Side-chain recognition between a nanobody and a bacterial archease

The starting design was a 117-residue nanobody (VHH) that found no well-defined position on its target, a bacterial archease domain-containing protein. All structures here were modelled, and every effect on binding is a prediction drawn from them, not a measurement.

Target: MINENNYFDHDADIGIIGYGKSLEDSFEEAAEATFALMGDLSKVTPKESVSFEFEESDVELAFITWLNLLIAKAQANYLILASFKIKRMNNHWYGEGQGEPWRDEIERGIDVKGATLTMLSVKQTNGQWRSQCVVDV

Starting nanobody: QLQLVESGGGLVQAGGSLRLSCTASGSTFFMGWFRQGPGKEREFVARIWSSGGGTYYADSVKGRFTISRDNAKNTLYLQMNSLKSEDTAVYYCAAAYFAGGFLQYVWGKGTRVTVSS

Computed backbone of the complex, before any changes:
Amino acid sequence: MINENNYFDHDADIGIIGYGKSLEDSFEEAAEATFALMGDLSKVTPKESVSFEFEESDVELAFITWLNLLIAKAQANYLILASFKIKRMNNHWYGEGQGEPWRDEIERGIDVKGATLTMLSVKQTNGQWRSQCVVDV
Amino acid sequence: QLQLVESGGGLVQAGGSLRLSCTASGSTFFMGWFRQGPGKEREFVARIWSSGGGTYYADSVKGRFTISRDNAKNTLYLQMNSLKSEDTAVYYCAAAYFAGGFLQYVWGKGTRVTVSS
Repeated sequence: MINENNYFDHDADIGIIGYGKSLEDSFEEAAEATFALMGDLSKVTPKESVSFEFEESDVELAFITWLNLLIAKAQANYLILASFKIKRMNNHWYGEGQGEPWRDEIERGIDVKGATLTMLSVKQTNGQWRSQCVVDV
Repeated sequence: QLQLVESGGGLVQAGGSLRLSCTASGSTFFMGWFRQGPGKEREFVARIWSSGGGTYYADSVKGRFTISRDNAKNTLYLQMNSLKSEDTAVYYCAAAYFAGGFLQYVWGKGTRVTVSS
């Protein structure tokens, strides 16, 4: 569940943080934190999906690619995404986001233009994964 | 649902100052101001984090407007100085807050600012 601990202040932009017991869980929560900035996800019924694959051996760069593919595909298809799944198999990644077309009942928030390399970190500490970066708003 | 009530709008001469207020019925995560001028789309004016430290302004108001908040009173302020006729608009308070594991967004009803030449 998303709360204030999934975000940090970075001047005019916003930091996002995903936590998880696995690397994939932390990427998924970070995606949820990112899209929650753009709209009220409690009103989203997952009806449509976007999916993609990519190759990346550097997990920090994979995190940025994951977020930016979701943002780009959601924007291109006029969707608000609220459910996220990613799987890593060696250096191959399979990503999916589910949501619906924007409609008036879904309150719009802050527009997120992309994930950046600023404050980028993907680390495991005390059995907990934490994936973070600053998103451009 | 969190509620927002704006006040402080009115008629003011160009070059003058005005201070808007917005009171929230509970705690917020972000608060901000938007405005809608005659025949225009709603546009962003300023935003502030709940901590009061992280502020951001539209280029058109930088150096003239100051956003602030009083967390003890759940009140957001917009100090508008050196007002110009193009600042004429209905000003809306907006807030984001957490409820049930979701980030929720709400808007006030707006307060009218008219800048006369």

Residues are numbered sequentially along each chain, not by an antibody scheme. Each trial was made from, and compared with, the best design so far, called the incumbent.

1. In mutant Y105W, predicted target binding was enhanced. The nanobody now took a definite pose, with Trp105, in its CDR3 loop, hydrogen-bonded to the backbone of target Ala36 and packed against Leu37, Gly39, Gly109 and Ile110. The indole probably suited this site between helix and loop because it combines a broad face with a hydrogen-bond donor. The variant became the incumbent.

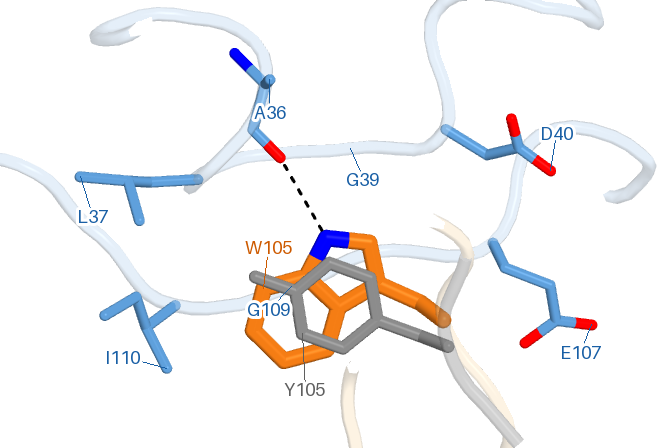
Y105W, with the old side chain gray, the new one orange and target residues, including Ala36, Leu37 and Ile110, blue. Throughout, dashed lines are the polar contacts of just the one model drawn; the text follows the consensus of the predictions, so the two can differ.

2. Engagement of the target by the Y56N/F98R/W105Q variant waned sharply in the prediction. In the incumbent, Tyr56 rested on target Ala12, Phe98 covered Ile2, Asn3, Glu4 and Tyr7, and Trp105 lay against Leu37 and Ile110. With all three rings replaced by polar groups, no reliable pose remained. Lost aromatic packing was a likely cause, though no single substitution could be blamed.

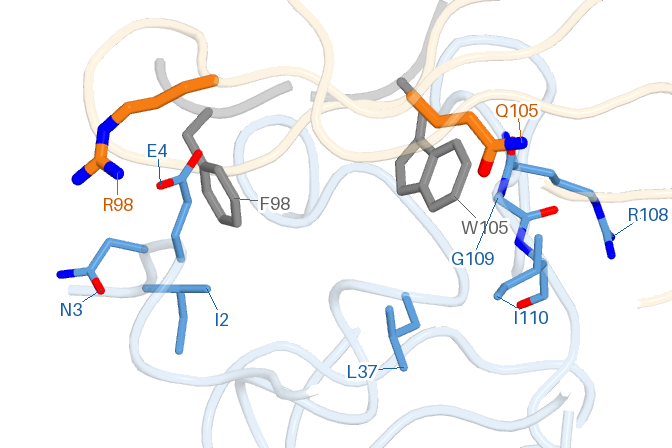
W105Q and F98R, laid onto the incumbent's pose, near target Ile2, Glu4, Leu37 and Ile110.

3. The F29L/R47Y/L103N variant, modelled with the target, seemed a much weaker binder. Phe29 of CDR1 had touched target Glu4 and Tyr7, Arg47 had hydrogen-bonded to the backbone of Ala12, and Leu103 had packed against the helical Ala36 and Leu37. The variant could not be placed with confidence, and the costs of altering these separate contacts could not be told apart.

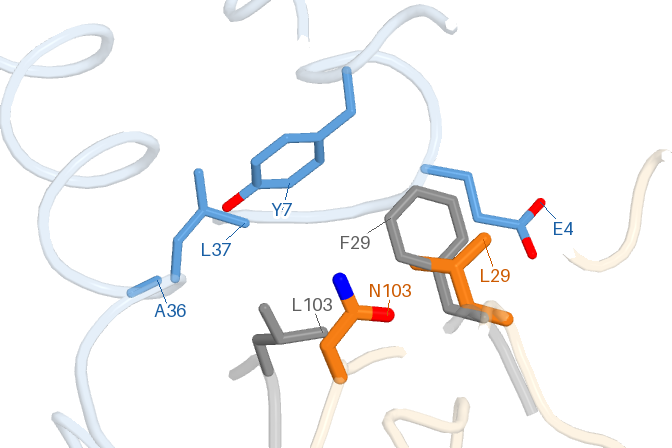
L103N and F29L, laid onto the incumbent's pose, near target Glu4, Tyr7, Ala36 and Leu37.

4. W105I in the binder weakened predicted binding to the target. Isoleucine is hydrophobic, but its side chain cannot donate a hydrogen bond to target Ala36 and offers less surface to Leu37, Gly39, Gly109 and Ile110. The pose became uncertain, suggesting that this site needed the shape or donor of the indole as well as nonpolar character.

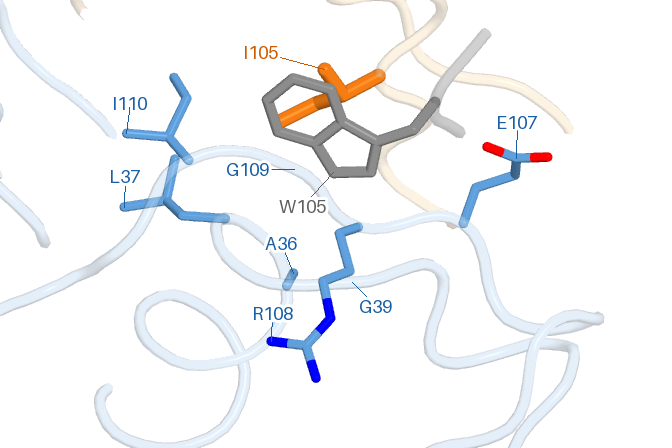
W105I beside target Ala36, Leu37, Gly109 and Ile110.

5. In mutant R47Y/W49I/F102R, computed target binding was greatly diminished. Arg47 had bonded to the backbone of target Ala12, Trp49 of CDR2 had lain across Tyr7, Phe8, Asp9 and Ile14, and Phe102 of CDR3 had met Leu41 and Ser42. No settled pose survived. Removing a broad ring from the target's strands may have contributed, but that substitution was not isolated.

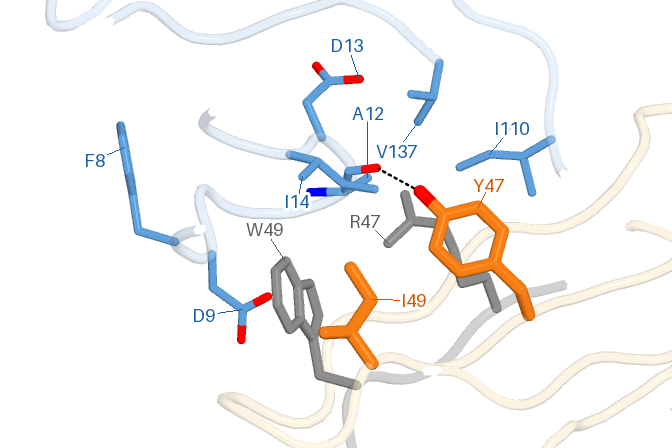
W49I and R47Y beside target Phe8, Asp9, Ala12 and Ile14.

6. Predicted engagement of the target by the F102W variant fell steeply. Phe102 had fitted against target Leu41 and Ser42, whereas tryptophan left the complex without a dependable arrangement. Since aromatic character was retained, the larger ring was plausibly too bulky for this spot.

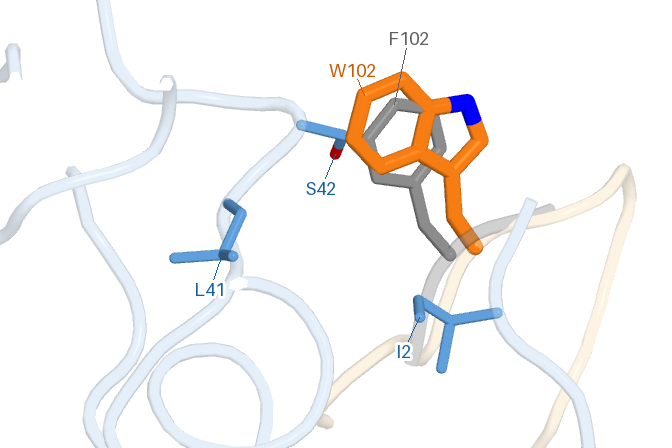
F102W beside target Ile2, Leu41 and Ser42.

7. Modelled with the target, the F98Y variant appeared a far weaker binder. Phe98 had nestled against the target's N-terminal Ile2, Asn3, Glu4 and Tyr7, and adding one hydroxyl left the pose unresolved. That group may have lacked room, or had to shed water without finding a partner.

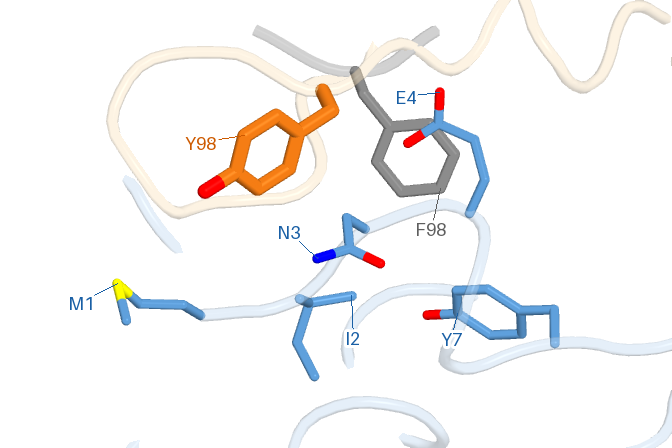
F98Y beside target Ile2, Asn3, Glu4 and Tyr7.

8. F102R in the binder weakened computed binding to the target. A long, charged side chain replaced the ring that had touched target Leu41 and Ser42, and no clear pose emerged. The penalty was smaller than with tryptophan, but both results were consistent with a preference for a more compact residue.

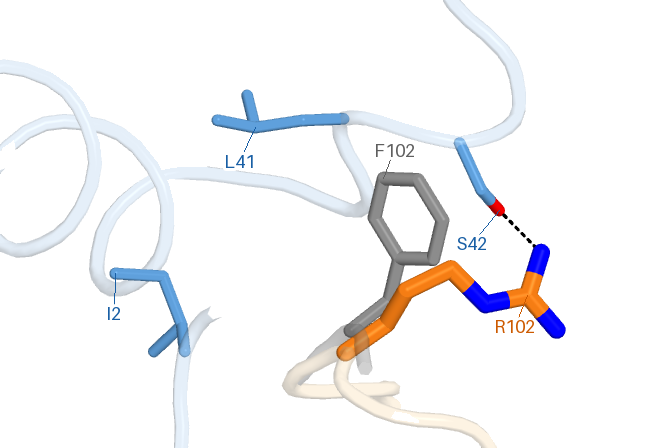
F102R beside target Ile2, Leu41 and Ser42.

9. In mutant F29L/R47Y/W49L, predicted target binding was severely diminished. The rings of Phe29 and Trp49 had both contacted target Tyr7, while Arg47 had held the backbone of Ala12. The variant had no convincing placement. Every variant containing R47Y fared badly, but each also lost an aromatic residue, so the importance of Arg47 itself stayed unsettled.

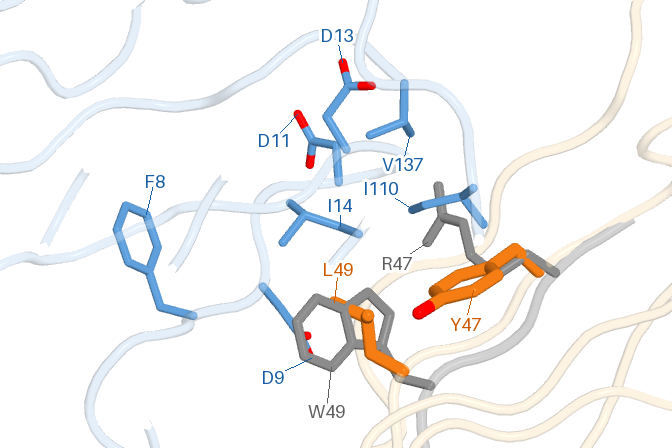
W49L and R47Y beside target Phe8, Asp9, Ile14 and Val137.

10. Engagement of the target by the G54S/F102H/Q104H variant intensified greatly in the model. Gly54 had bonded to target Asp9 through its backbone, and Ser54 now did so through its side chain. His102 kept the contact with target Ser42 but not Leu41. His104 preserved the glutamine's hydrogen bond to Ser42 and also bonded to and packed against Asp40. Elsewhere, binder Phe30 lost contact with target Ile14 and Leu37, and binder Leu103 with Leu37. Better polar pairing with the two aspartates may have outweighed these losses, although the credit belonged to the set. All three substitutions joined Trp105 in the new incumbent.

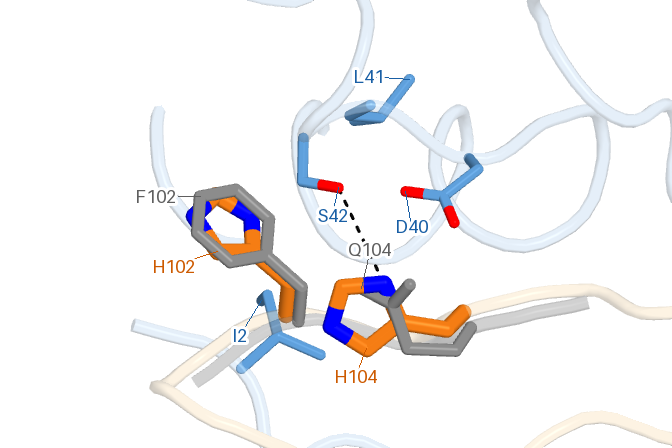
F102H and Q104H beside target Asp40, Leu41 and Ser42.

11. The modelled W49F/S54N/W105L variant seemed a much poorer binder. Trp49 had packed against target Asp9 and Ile14, Ser54 had bonded to Asp9, and Trp105 had stretched from the Ala36 backbone to the loop spanning Glu107 to Ile110. The defined pose disappeared. Losing Trp105 probably contributed, given trial 4, though the other substitutions may have added to the damage.

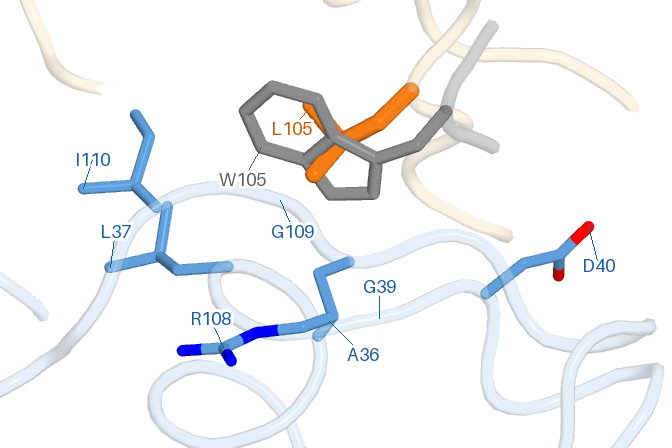
W105L beside target Ala36, Leu37, Arg108 and Ile110.

12. S54H in the binder reduced predicted binding to the target. Like serine, histidine hydrogen-bonded to target Asp9, and it also packed against that residue, while binder Trp105 gained a bond to the backbone of target Leu37. These contacts did not explain the decline. Ser54 was retained.

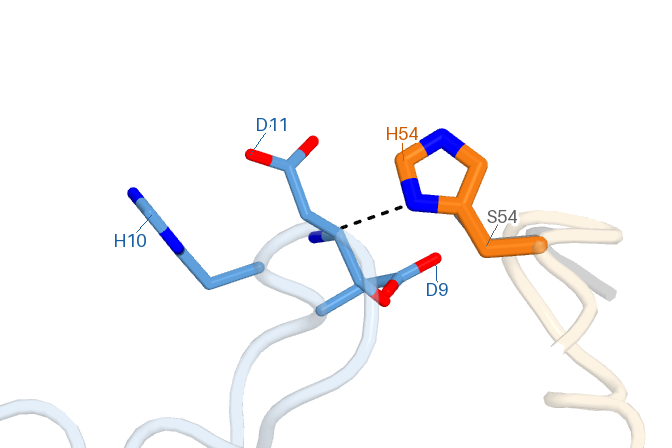
S54H beside target Asp9, His10 and Asp11.

13. In mutant F98L, computed target binding was sharply diminished. Leu98 still touched target Ile2, Asn3 and Glu4 but no longer reached Tyr7. New contacts from binder Phe34, Trp49 and Leu103, to target Ile110, Asp9 and Leu37 respectively, did not compensate. Together with F98Y, this suggested a site fitted to a plain phenyl ring extending to Tyr7.

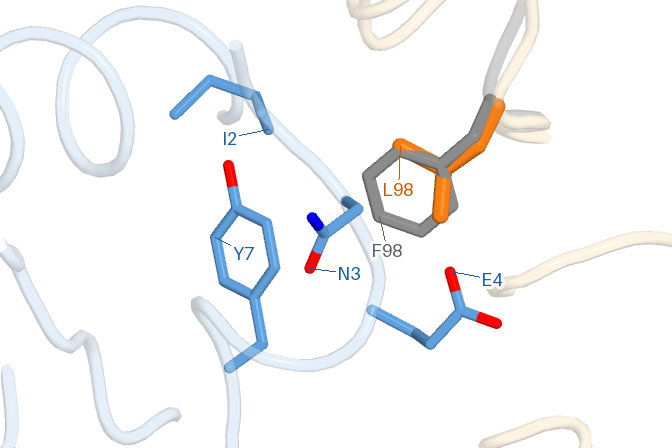
F98L beside target Ile2, Asn3, Glu4 and Tyr7.

14. Predicted engagement of the target by the G53R variant intensified. Gly53, in CDR2, had only grazed target Asp9, whereas arginine formed a salt bridge with its carboxylate. Binder Arg47 also gained a hydrogen bond to the backbone of target Val137, and binder Leu103 returned to Leu37. The benefit could have come from these contacts or from replacing a flexible glycine. The variant became the incumbent.

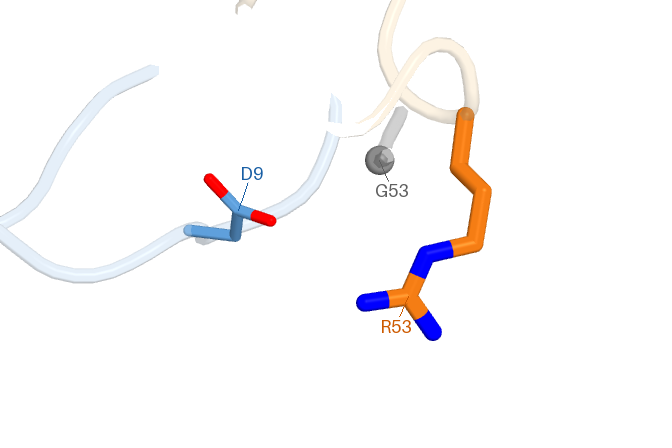
G53R beside target Asp9.

15. The R53N variant, modelled in complex, seemed about equally good as a binder. Asn53 made no lasting contact, and both the salt bridge and the bond from Arg47 to target Val137 were lost, while the backbone of binder Gly52 bonded to Asp9. The salt bridge thus appeared dispensable: either the new bond compensated, or both residues steadied the loop better than glycine. The incumbent kept Arg53.

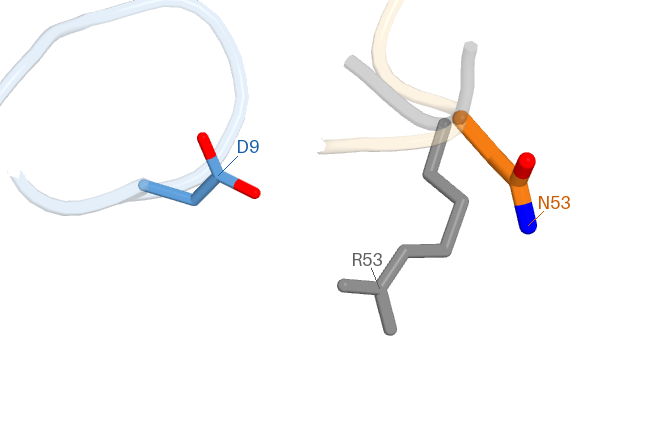
R53N beside target Asp9.

The best design overall was that of trial 14, carrying G53R, G54S, F102H, Q104H and Y105W. It had a confidently modelled interface and was predicted to bind far better than the start.

Final nanobody: QLQLVESGGGLVQAGGSLRLSCTASGSTFFMGWFRQGPGKEREFVARIWSSGRSTYYADSVKGRFTISRDNAKNTLYLQMNSLKSEDTAVYYCAAAYFAGGHLHWVWGKGTRVTVSS

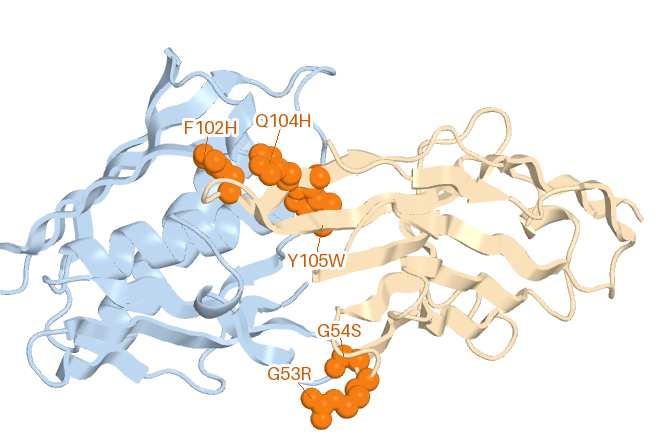
The final complex, with the target pale blue, the binder pale orange and the side chains that differ from the start as orange spheres.

Against this target, the predictions favored two aromatic anchors in CDR3. One was tryptophan at 105, bonded to the backbone of target Ala36 and packed against Leu37 and the Glu107 to Ile110 loop. The other was phenylalanine at 98, covering the target's N-terminal segment and Tyr7. Binder Phe29, Arg47, Trp49, Tyr56 and Leu103 also lined the interface and seemed worth keeping, although they were changed only in combination.

Around these anchors, the models preferred polar residues: histidines at 102 and 104 facing target Ser42 and Asp40, and serine at 54, which in the final design bonded to the backbone of target Asp11. Those three were favored as a group. At 53, near target Asp9, arginine improved on glycine and asparagine served about as well. The predictions argued against tyrosine or isoleucine at 105, tyrosine or leucine at 98, tryptophan or arginine at 102, and histidine at 54.